The target is a Lar family restriction alleviation protein from Caldilineaceae. Its binding site combines a helical face of hydrophobic and acidic side chains with loops rich in aromatic residues.

Target sequence: MTEQLVFGSPEANRIAAEIKFMERVDRCPNCGQFAEIDKFVGCPPFTDYNGIPLPGGVYYRLGCRECRLWGDWAEDRSDAALVWSMTVETWWELNGERLNLEPPEEENGL

Starting nanobody: QVQLQESGGGLVQPGGSLRLSCAASGTSSGRYGMGWYRQAPGKERELVASIIGFYNEHYAESVEGRFTISRDNVKNTLYLQMNSLKPEDTAMYYCRDRFRRSWGQGTQVTVSS

The predicted pose of the binder on its target:
């Protein structure tokens, strides 16, 4: 069976947009592979920082299944990408010296 | 510009505890990422702890098990509970909003007999 997409179709456009989105997110800092997106649908089993249950719905996270390194759940893909980007930055801040990797540039501008 | 104001620093004996607070003015940014950094004289600023998203807490190895980061999104305040303090924890401690890339003015923690 040959997988075939019609150029310009809604399905093809969604797939192209997803590829562009995933190309722009950080790779796993541990192994270098492209990140994966994970989806949860339902009532999450966790609360916010004040102990208030999160509402039921759809949540996303990005990460590396192979390395078991994940950003936290977020309410949409854009927030999940921001959370993942900060998780990757934190990983470098904690592990860069041990691996002789370049640290981030200084962020204290004033 | 978002303003971050740290408080709770001071002089404490080894083995003591302190609780740092960081009050943020402006829009709530609690769900993206905030963190505590420290800098001793002549040394590079280093990450101590961060919270990213709902649950992801990260700690430097040197403080894991002794320090706890938390935040109160209603009060827009970030906390760092520091237990079992050691002289090597002496530093200026800074709060950071990672989304806005903004820093507080710092609060001094001195651990000395």
């Amino acid at each position: 069976m040959t997988e075939q997409l019609v150029f310009g179709s809604p399905e093809a456009n969604r797939i192209a947009a997803e590829i562009k989105f995933m190309e722009r997110v950080d790779r796993c800092p541990n192994c270098g592979q492209f990140a994966e997106i994970d989806k949860f649908v339902g009532c999450p089993p966790f609360t916010d920082y004040n102990g208030i249950p999160l509402p039921g719905g759809v949540y996303y996270r990005l990460g590396c299944r192979e390395c078991r390194l994940w950003g936290d759940w977020a309410e949409d893909r854009s927030d999940a990408a921001l959370v993942w980007s900060m998780t990757v930055e934190t990983w470098w801040e904690l592990n860069g010296e041990r691996l002789n990797l370049e640290p981030p540039e200084e962020e204290n501008g004033l | 510009q978002v303003q971050l104001q740290e408080s709770g620093g001071g002089l404490v004996q080894p083995g003591g505890s302190l609780r740092l607070s960081c009050a943020a003015s402006g829009t709530s940014s609690g769900r993206y990422g905030m963190g505590w950094y420290r800098q001793a004289p002549g040394k590079e600023r280093e990450l101590v702890a961060s919270i990213i998203g709902f649950y992801n807490e990260h700690y430097a190895e040197s403080v894991e098990g002794r320090f706890t980061i938390s935040r109160d999104n209603v009060k827009n305040t970030l906390y760092l509970q520091m237990n079992s303090l050691k002289p090597e924890d002496t530093a200026m401690y800074y709060c950071r909003d990672r989304f806005r890339r903004s820093w507080g003015q710092g609060t001094q923690v001195t651990v000395s007999s």

The structures and outcomes that follow are all computed predictions, with no binding measurements behind them. Numbering is sequential along each chain rather than by antibody convention, and residues belong to the binder unless marked as the target's.

At the start, CDR2 lies against the target's loop residues Phe46, Tyr49 and Asp72, while CDR1, CDR3 and part of the framework cover the target's helical face from Asp79 to Leu94.

The first variant has leucine in place of Asn56 and methionine in place of Arg98, and the prediction, in a word, is better. In CDR2, Leu56 keeps the backbone hydrogen bond and packing with target Asp72 but loses a bond to target Trp70. In CDR3, Met98 gives up salt bridges to target Glu89 and Glu93. These losses do not explain the gain, and neither replacement can be credited alone. Both enter the current lead.

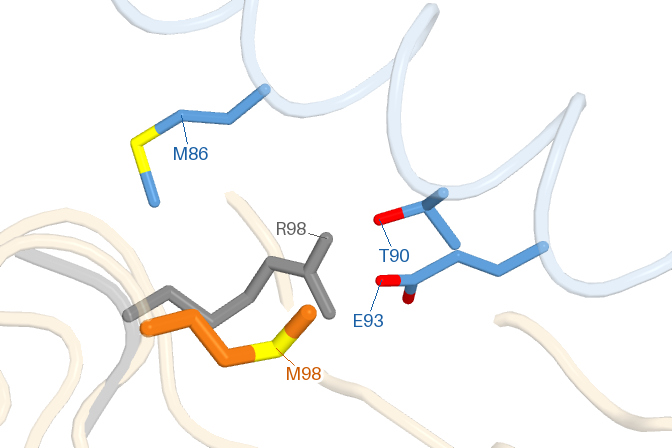
Methionine (orange) in place of Arg98 (gray, overlaid on the new pose), near target Met86, Thr90 and Glu93 (blue). Dashes in these pictures mark polar contacts in a single prediction; a bond that most other predictions lack is treated as absent in the text.

For predicted binding, leucine in place of Arg31 with glutamate in place of Tyr32 is very harmful. In CDR1, Arg31 only grazes the target, but Tyr32 hydrogen bonds to target Asp79 and rests against target Leu82 and Met86. Glutamate loses this fit and brings negative charge toward an acidic surface.

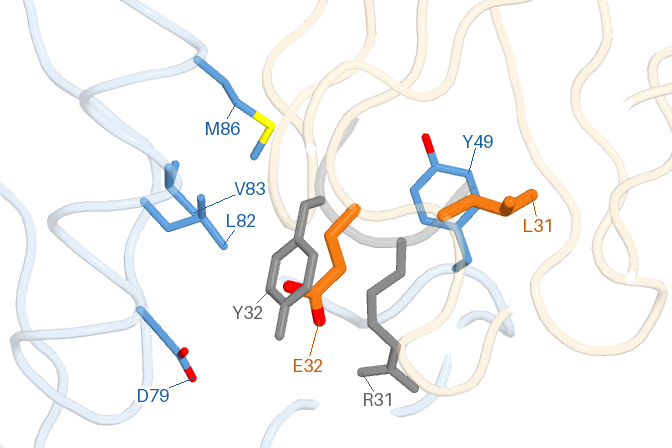
Glutamate in place of Tyr32 and leucine in place of Arg31, near target Tyr49, Asp79 and Met86.

With proline in place of Ile52 and arginine in place of Tyr55, the target is expected to find the binder a far looser partner. The original CDR2 residues touch target Val83, Met86 and Phe46, and the variant cannot be placed reliably. Proline may distort the loop, though its effect is not separable from arginine's.

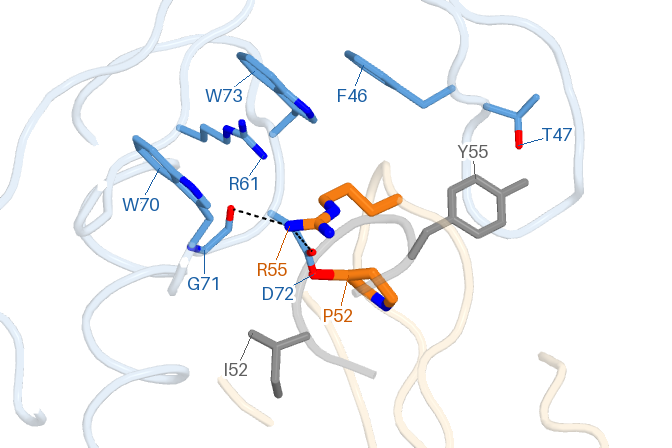
Arginine in place of Tyr55 and proline in place of Ile52, near target Phe46 and Asp72.

With aspartate in place of Tyr32 and asparagine in place of Ser50, predicted affinity holds roughly steady. Aspartate loses the tyrosine's contacts, while Asn50 in CDR2 gains a hydrogen bond to target Thr90, perhaps in compensation. Neither is carried forward.

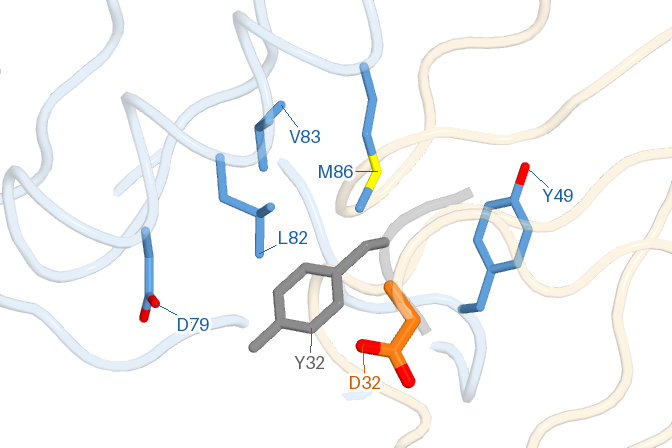
Aspartate in place of Tyr32, near target Asp79, Leu82 and Met86.

The computed verdict on proline in place of Phe54 with lysine in place of Arg101 is far worse. Phe54 nestles among target Phe46, Tyr49, Leu54 and Trp73, its backbone bonded to target Asp72, while Arg101 in CDR3 pairs with target Glu89. No dependable pose emerges. Since lysine keeps the charge, proline is the likelier cause.

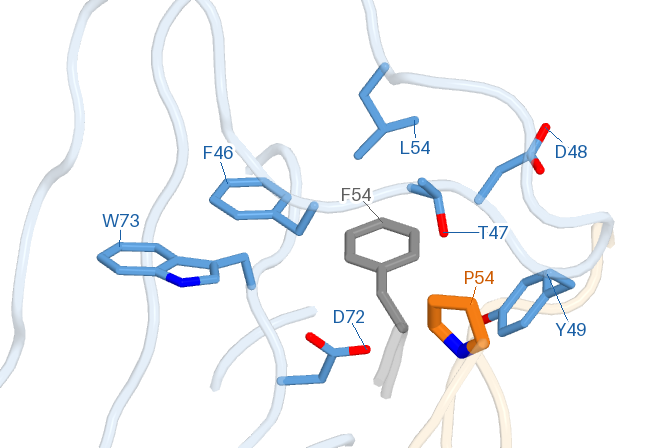
Proline in place of Phe54, near target Phe46, Tyr49 and Trp73.

Tryptophan in place of Gly33 with aspartate in place of Leu56 severely harms modelled binding. Gly33 in CDR1 lies just beside target Met86, and Leu56 against target Asp72. The new pose is uncertain, but crowding at the first position and charge repulsion at the second are both plausible.

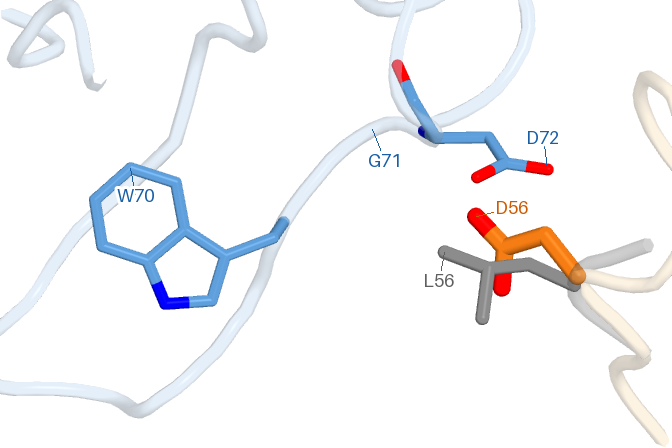
Aspartate in place of Leu56, overlaid on the earlier pose near target Trp70, Gly71 and Asp72.

Glutamine in place of Gly53 makes a much looser predicted partner. Where glycine offers little contact, glutamine meets target Asp72 and Val83 and bonds to the backbone of target Trp73. Its CDR2 neighbor Phe54, however, loses its packing on that tryptophan, suggesting that added contacts can disturb a more valuable fit nearby.

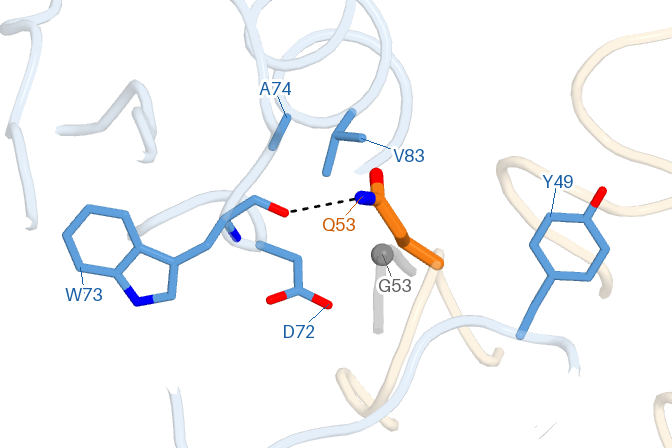
Glutamine in place of Gly53, near target Asp72, Trp73 and Val83.

With leucine in place of Gly33, predicted affinity declines sharply, and the binder has no well-defined position. This single replacement suggests that the space beside target Met86, or the shape of CDR1, requires a very small residue.

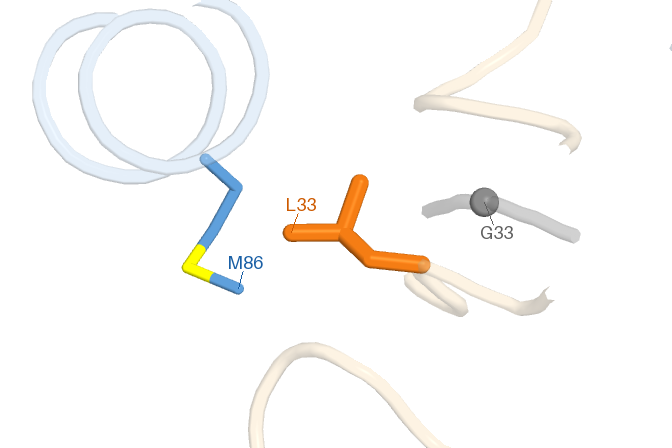
Leucine in place of Gly33, near target Met86.

Arginine in place of Tyr32 with valine in place of Phe54 is, in short, predicted to be far worse. One aromatic ring is removed from the target's helical face and another from its loops. No trustworthy pose results, and the cost cannot be divided between them.

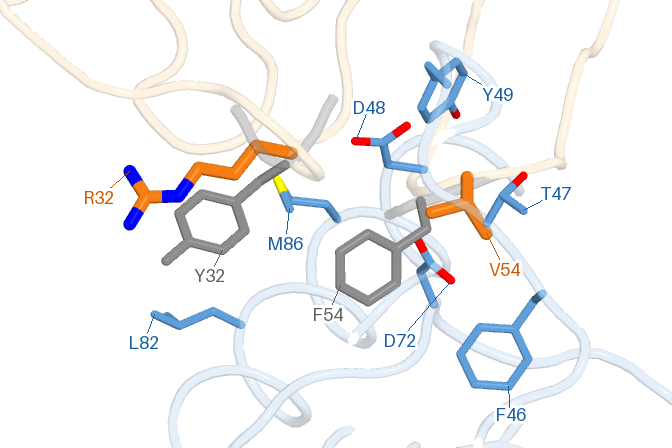
Valine in place of Phe54 and arginine in place of Tyr32, near target Phe46, Tyr49 and Met86.

For computed binding, arginine in place of Gly33 is very harmful. The glycine's light touch on target Met86 again gives way to an unresolved complex. Charged and hydrophobic side chains fare alike here, pointing to size or backbone geometry.

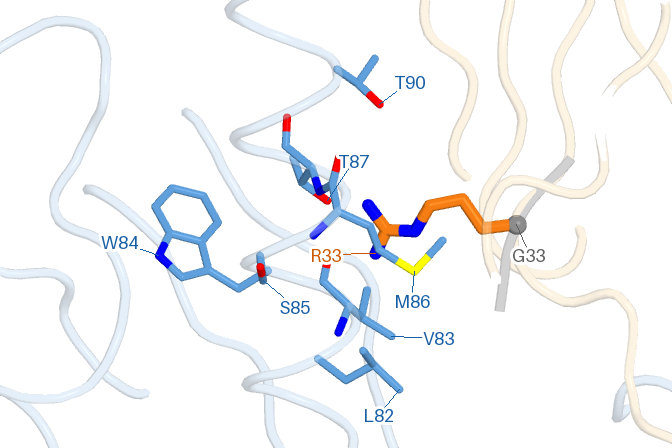
Arginine in place of Gly33, overlaid on the earlier pose near target Val83, Met86 and Thr90.

With histidine in place of Tyr55, the target is expected to find the binder a tighter partner. Histidine retains the packing on target Phe46 and the backbone bond to target Asp72. It adds another hydrogen bond to that aspartate and a backbone bond to target Tyr49, so the smaller polar ring probably suits this acidic spot. His55 joins the current lead.

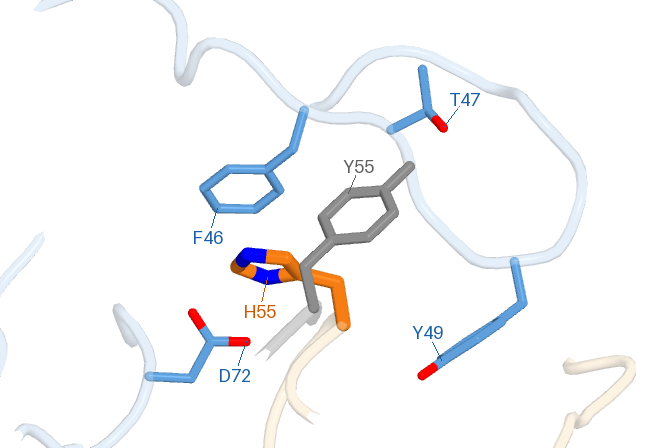
Histidine in place of Tyr55, near target Phe46, Tyr49 and Asp72.

With proline in place of Phe54 and valine in place of Phe99, modelled affinity falls steeply. Proline touches target Asp48, Tyr49 and Asp72 but loses target Phe46, Leu54 and Trp73, and the backbone hydrogen bond disappears, consistent with proline's lack of an amide hydrogen. In CDR3, position 99 shifts from target Leu82 to target Met86.

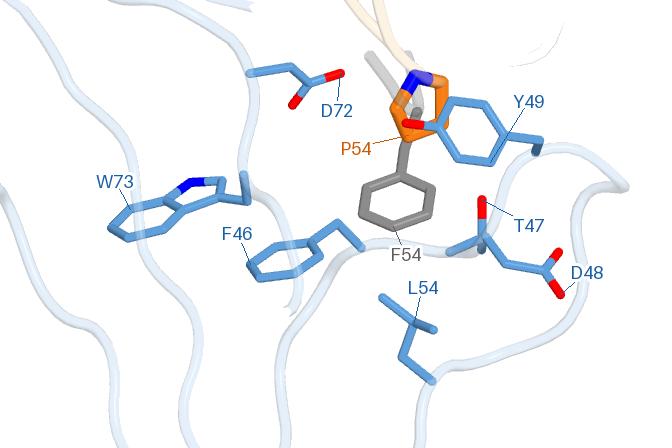
Proline in place of Phe54, near target Asp48, Tyr49 and Asp72.

For leucine in place of Tyr59 with asparagine in place of Arg96, the one-word prediction is worse. Tyr59 in CDR2 only brushes target Leu94, whereas Arg96 in CDR3 forms salt bridges with target Glu89 and Glu93. Neither new residue holds a contact, and the lost charge pairing is the likelier cost.

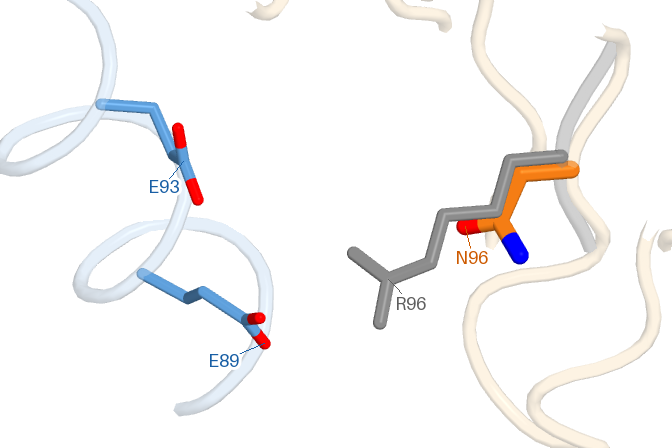
Asparagine in place of Arg96, near target Glu89 and Glu93.

Leucine in place of Ile52 with tyrosine in place of Phe54 benefits predicted binding. Leu52 stays on target Met86 and Thr90 while exchanging target Val83 for Thr87. Tyr54 keeps the backbone bond and the contacts with target Phe46, Leu54 and Trp73, and also reaches target Asp48 and Tyr49. These conservative replacements seem to refine the fit, and they enter the current lead as a pair.

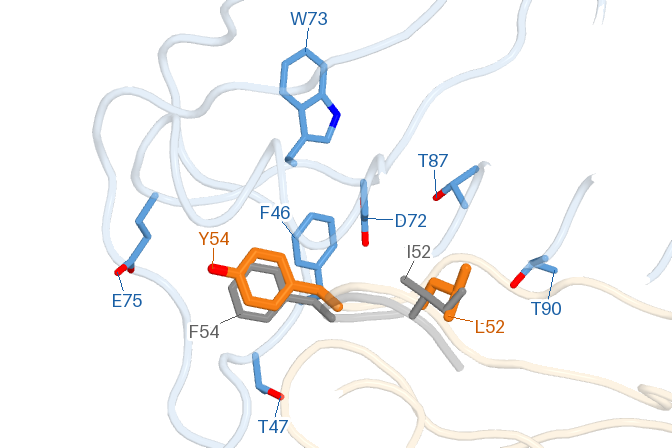
Tyrosine in place of Phe54 and leucine in place of Ile52, near target Phe46, Trp73, Thr87 and Thr90.

Leucine in place of Gly53 with phenylalanine in place of His58 is expected to make a looser partner. Leu53 gains packing against target Asp72, Ala74 and Val83, and Phe58 in CDR2 touches target Thr87 as well as Thr90. However, Arg31 and Tyr32 leave target Tyr49, and Leu52 leaves target Thr87, which may outweigh the gains.

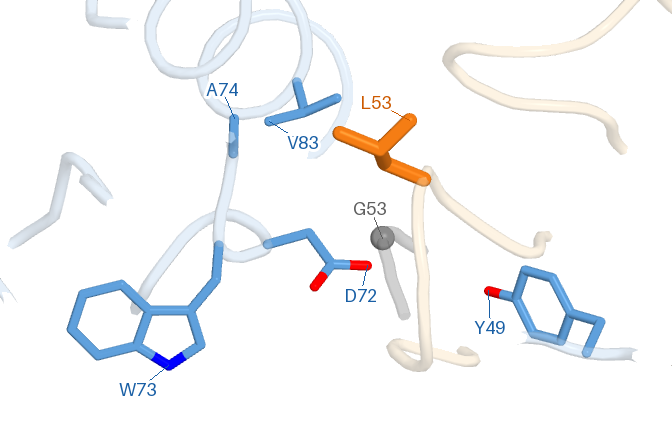
Leucine in place of Gly53, near target Asp72, Ala74 and Val83.

With threonine in place of Ser50 and leucine in place of Gly53, computed affinity is about unchanged. Leu53 makes the same contacts, and CDR1 again loses target Tyr49. Thr50 settles against target Thr90, which serine scarcely reaches. The current lead stands.

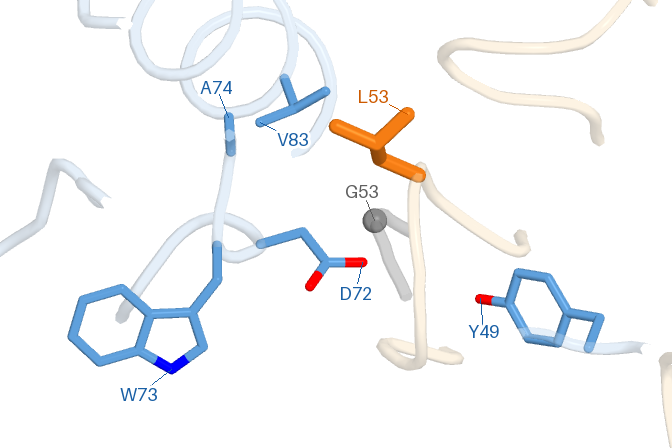
Leucine in place of Gly53, with target Tyr49, Asp72 and Val83.

Glutamine in place of Tyr32 with serine in place of Leu52 is, put simply, far worse in the prediction. Both original residues cover target Met86 and its neighbors, and the variant finds no reliable placement. Smaller polar side chains probably cover this hydrophobic patch poorly.

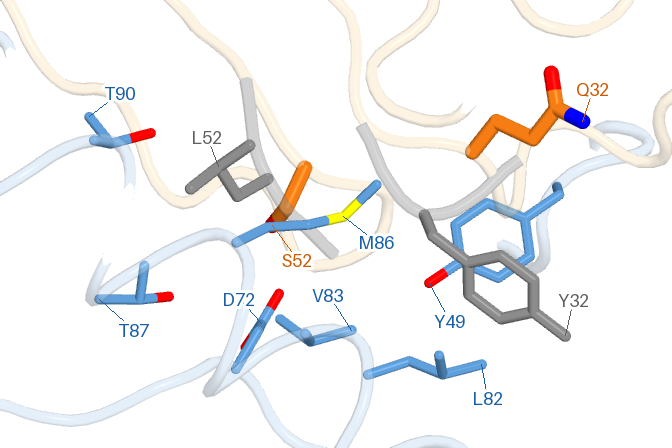
Glutamine in place of Tyr32 and serine in place of Leu52, overlaid on the earlier pose near target Leu82, Met86 and Thr90.

On its own, leucine in place of Gly53 harms predicted binding. It again meets target Asp72, Ala74 and Val83, but Arg31, Tyr32 and Tyr54 all lose their packing on target Tyr49. This suggests that Thr50 offsets a cost of Leu53 when the two are combined.

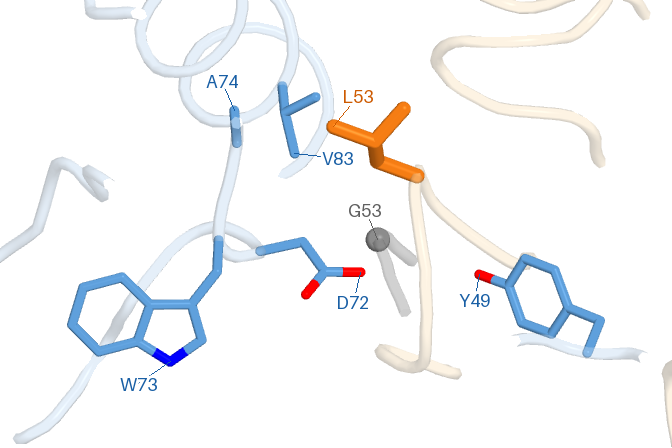
Leucine in place of Gly53, beside target Tyr49, Ala74 and Val83.

With leucine in place of Gly53 and lysine in place of Glu57, the binder is modelled as a looser partner. Lys57 in CDR2 reaches target Tyr49, where glutamate has no lasting contact, but CDR1 once more loses that tyrosine. The lysine apparently does not make up for the bulk at position 53.

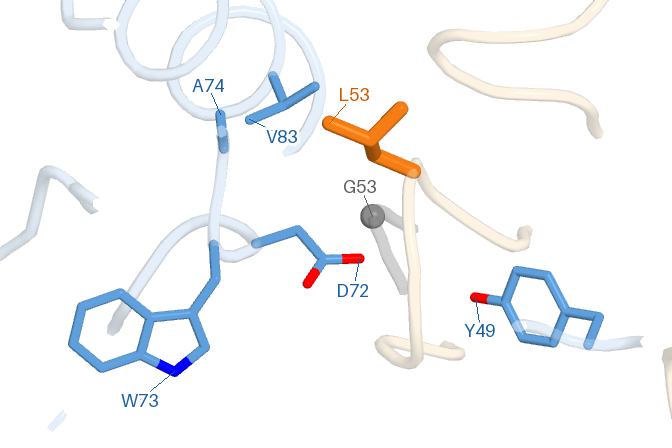
Leucine in place of Gly53, near target Tyr49, Asp72 and Trp73.

The best design overall carries Leu52, Tyr54, His55, Leu56 and Met98. It is predicted to bind far better than the starting nanobody, with a confidently modelled interface.

Final sequence: QVQLQESGGGLVQPGGSLRLSCAASGTSSGRYGMGWYRQAPGKERELVASILGYHLEHYAESVEGRFTISRDNVKNTLYLQMNSLKPEDTAMYYCRDMFRRSWGQGTQVTVSS

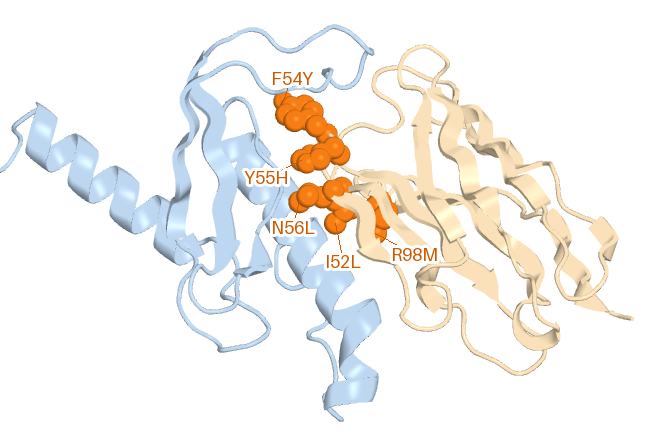
The final complex, with the target pale blue, the binder pale orange and the changed side chains as orange spheres.

Against this target, the predictions favor a binder that engages both the loops and the helical face. The loops call for an aromatic ring at position 54 and histidine at 55, both hydrogen bonded to target Asp72, with leucine accepted at 56. The helical face favors hydrophobic cover around target Met86, supplied by Tyr32, Leu52 and Phe99, with framework Tyr37 and Leu47 extending the contact to target Glu93. Arginines at 96 and 101 complement the target's glutamates, although the one at 98 is dispensable.

The predictions also favor keeping glycine at 33 and 53, even where a larger residue would add contacts. The things to avoid are bulk at those positions and, judging from paired replacements, proline in CDR2, loss of the charge at 96, and polar substitutes at 32 and 52 without a compensating contact.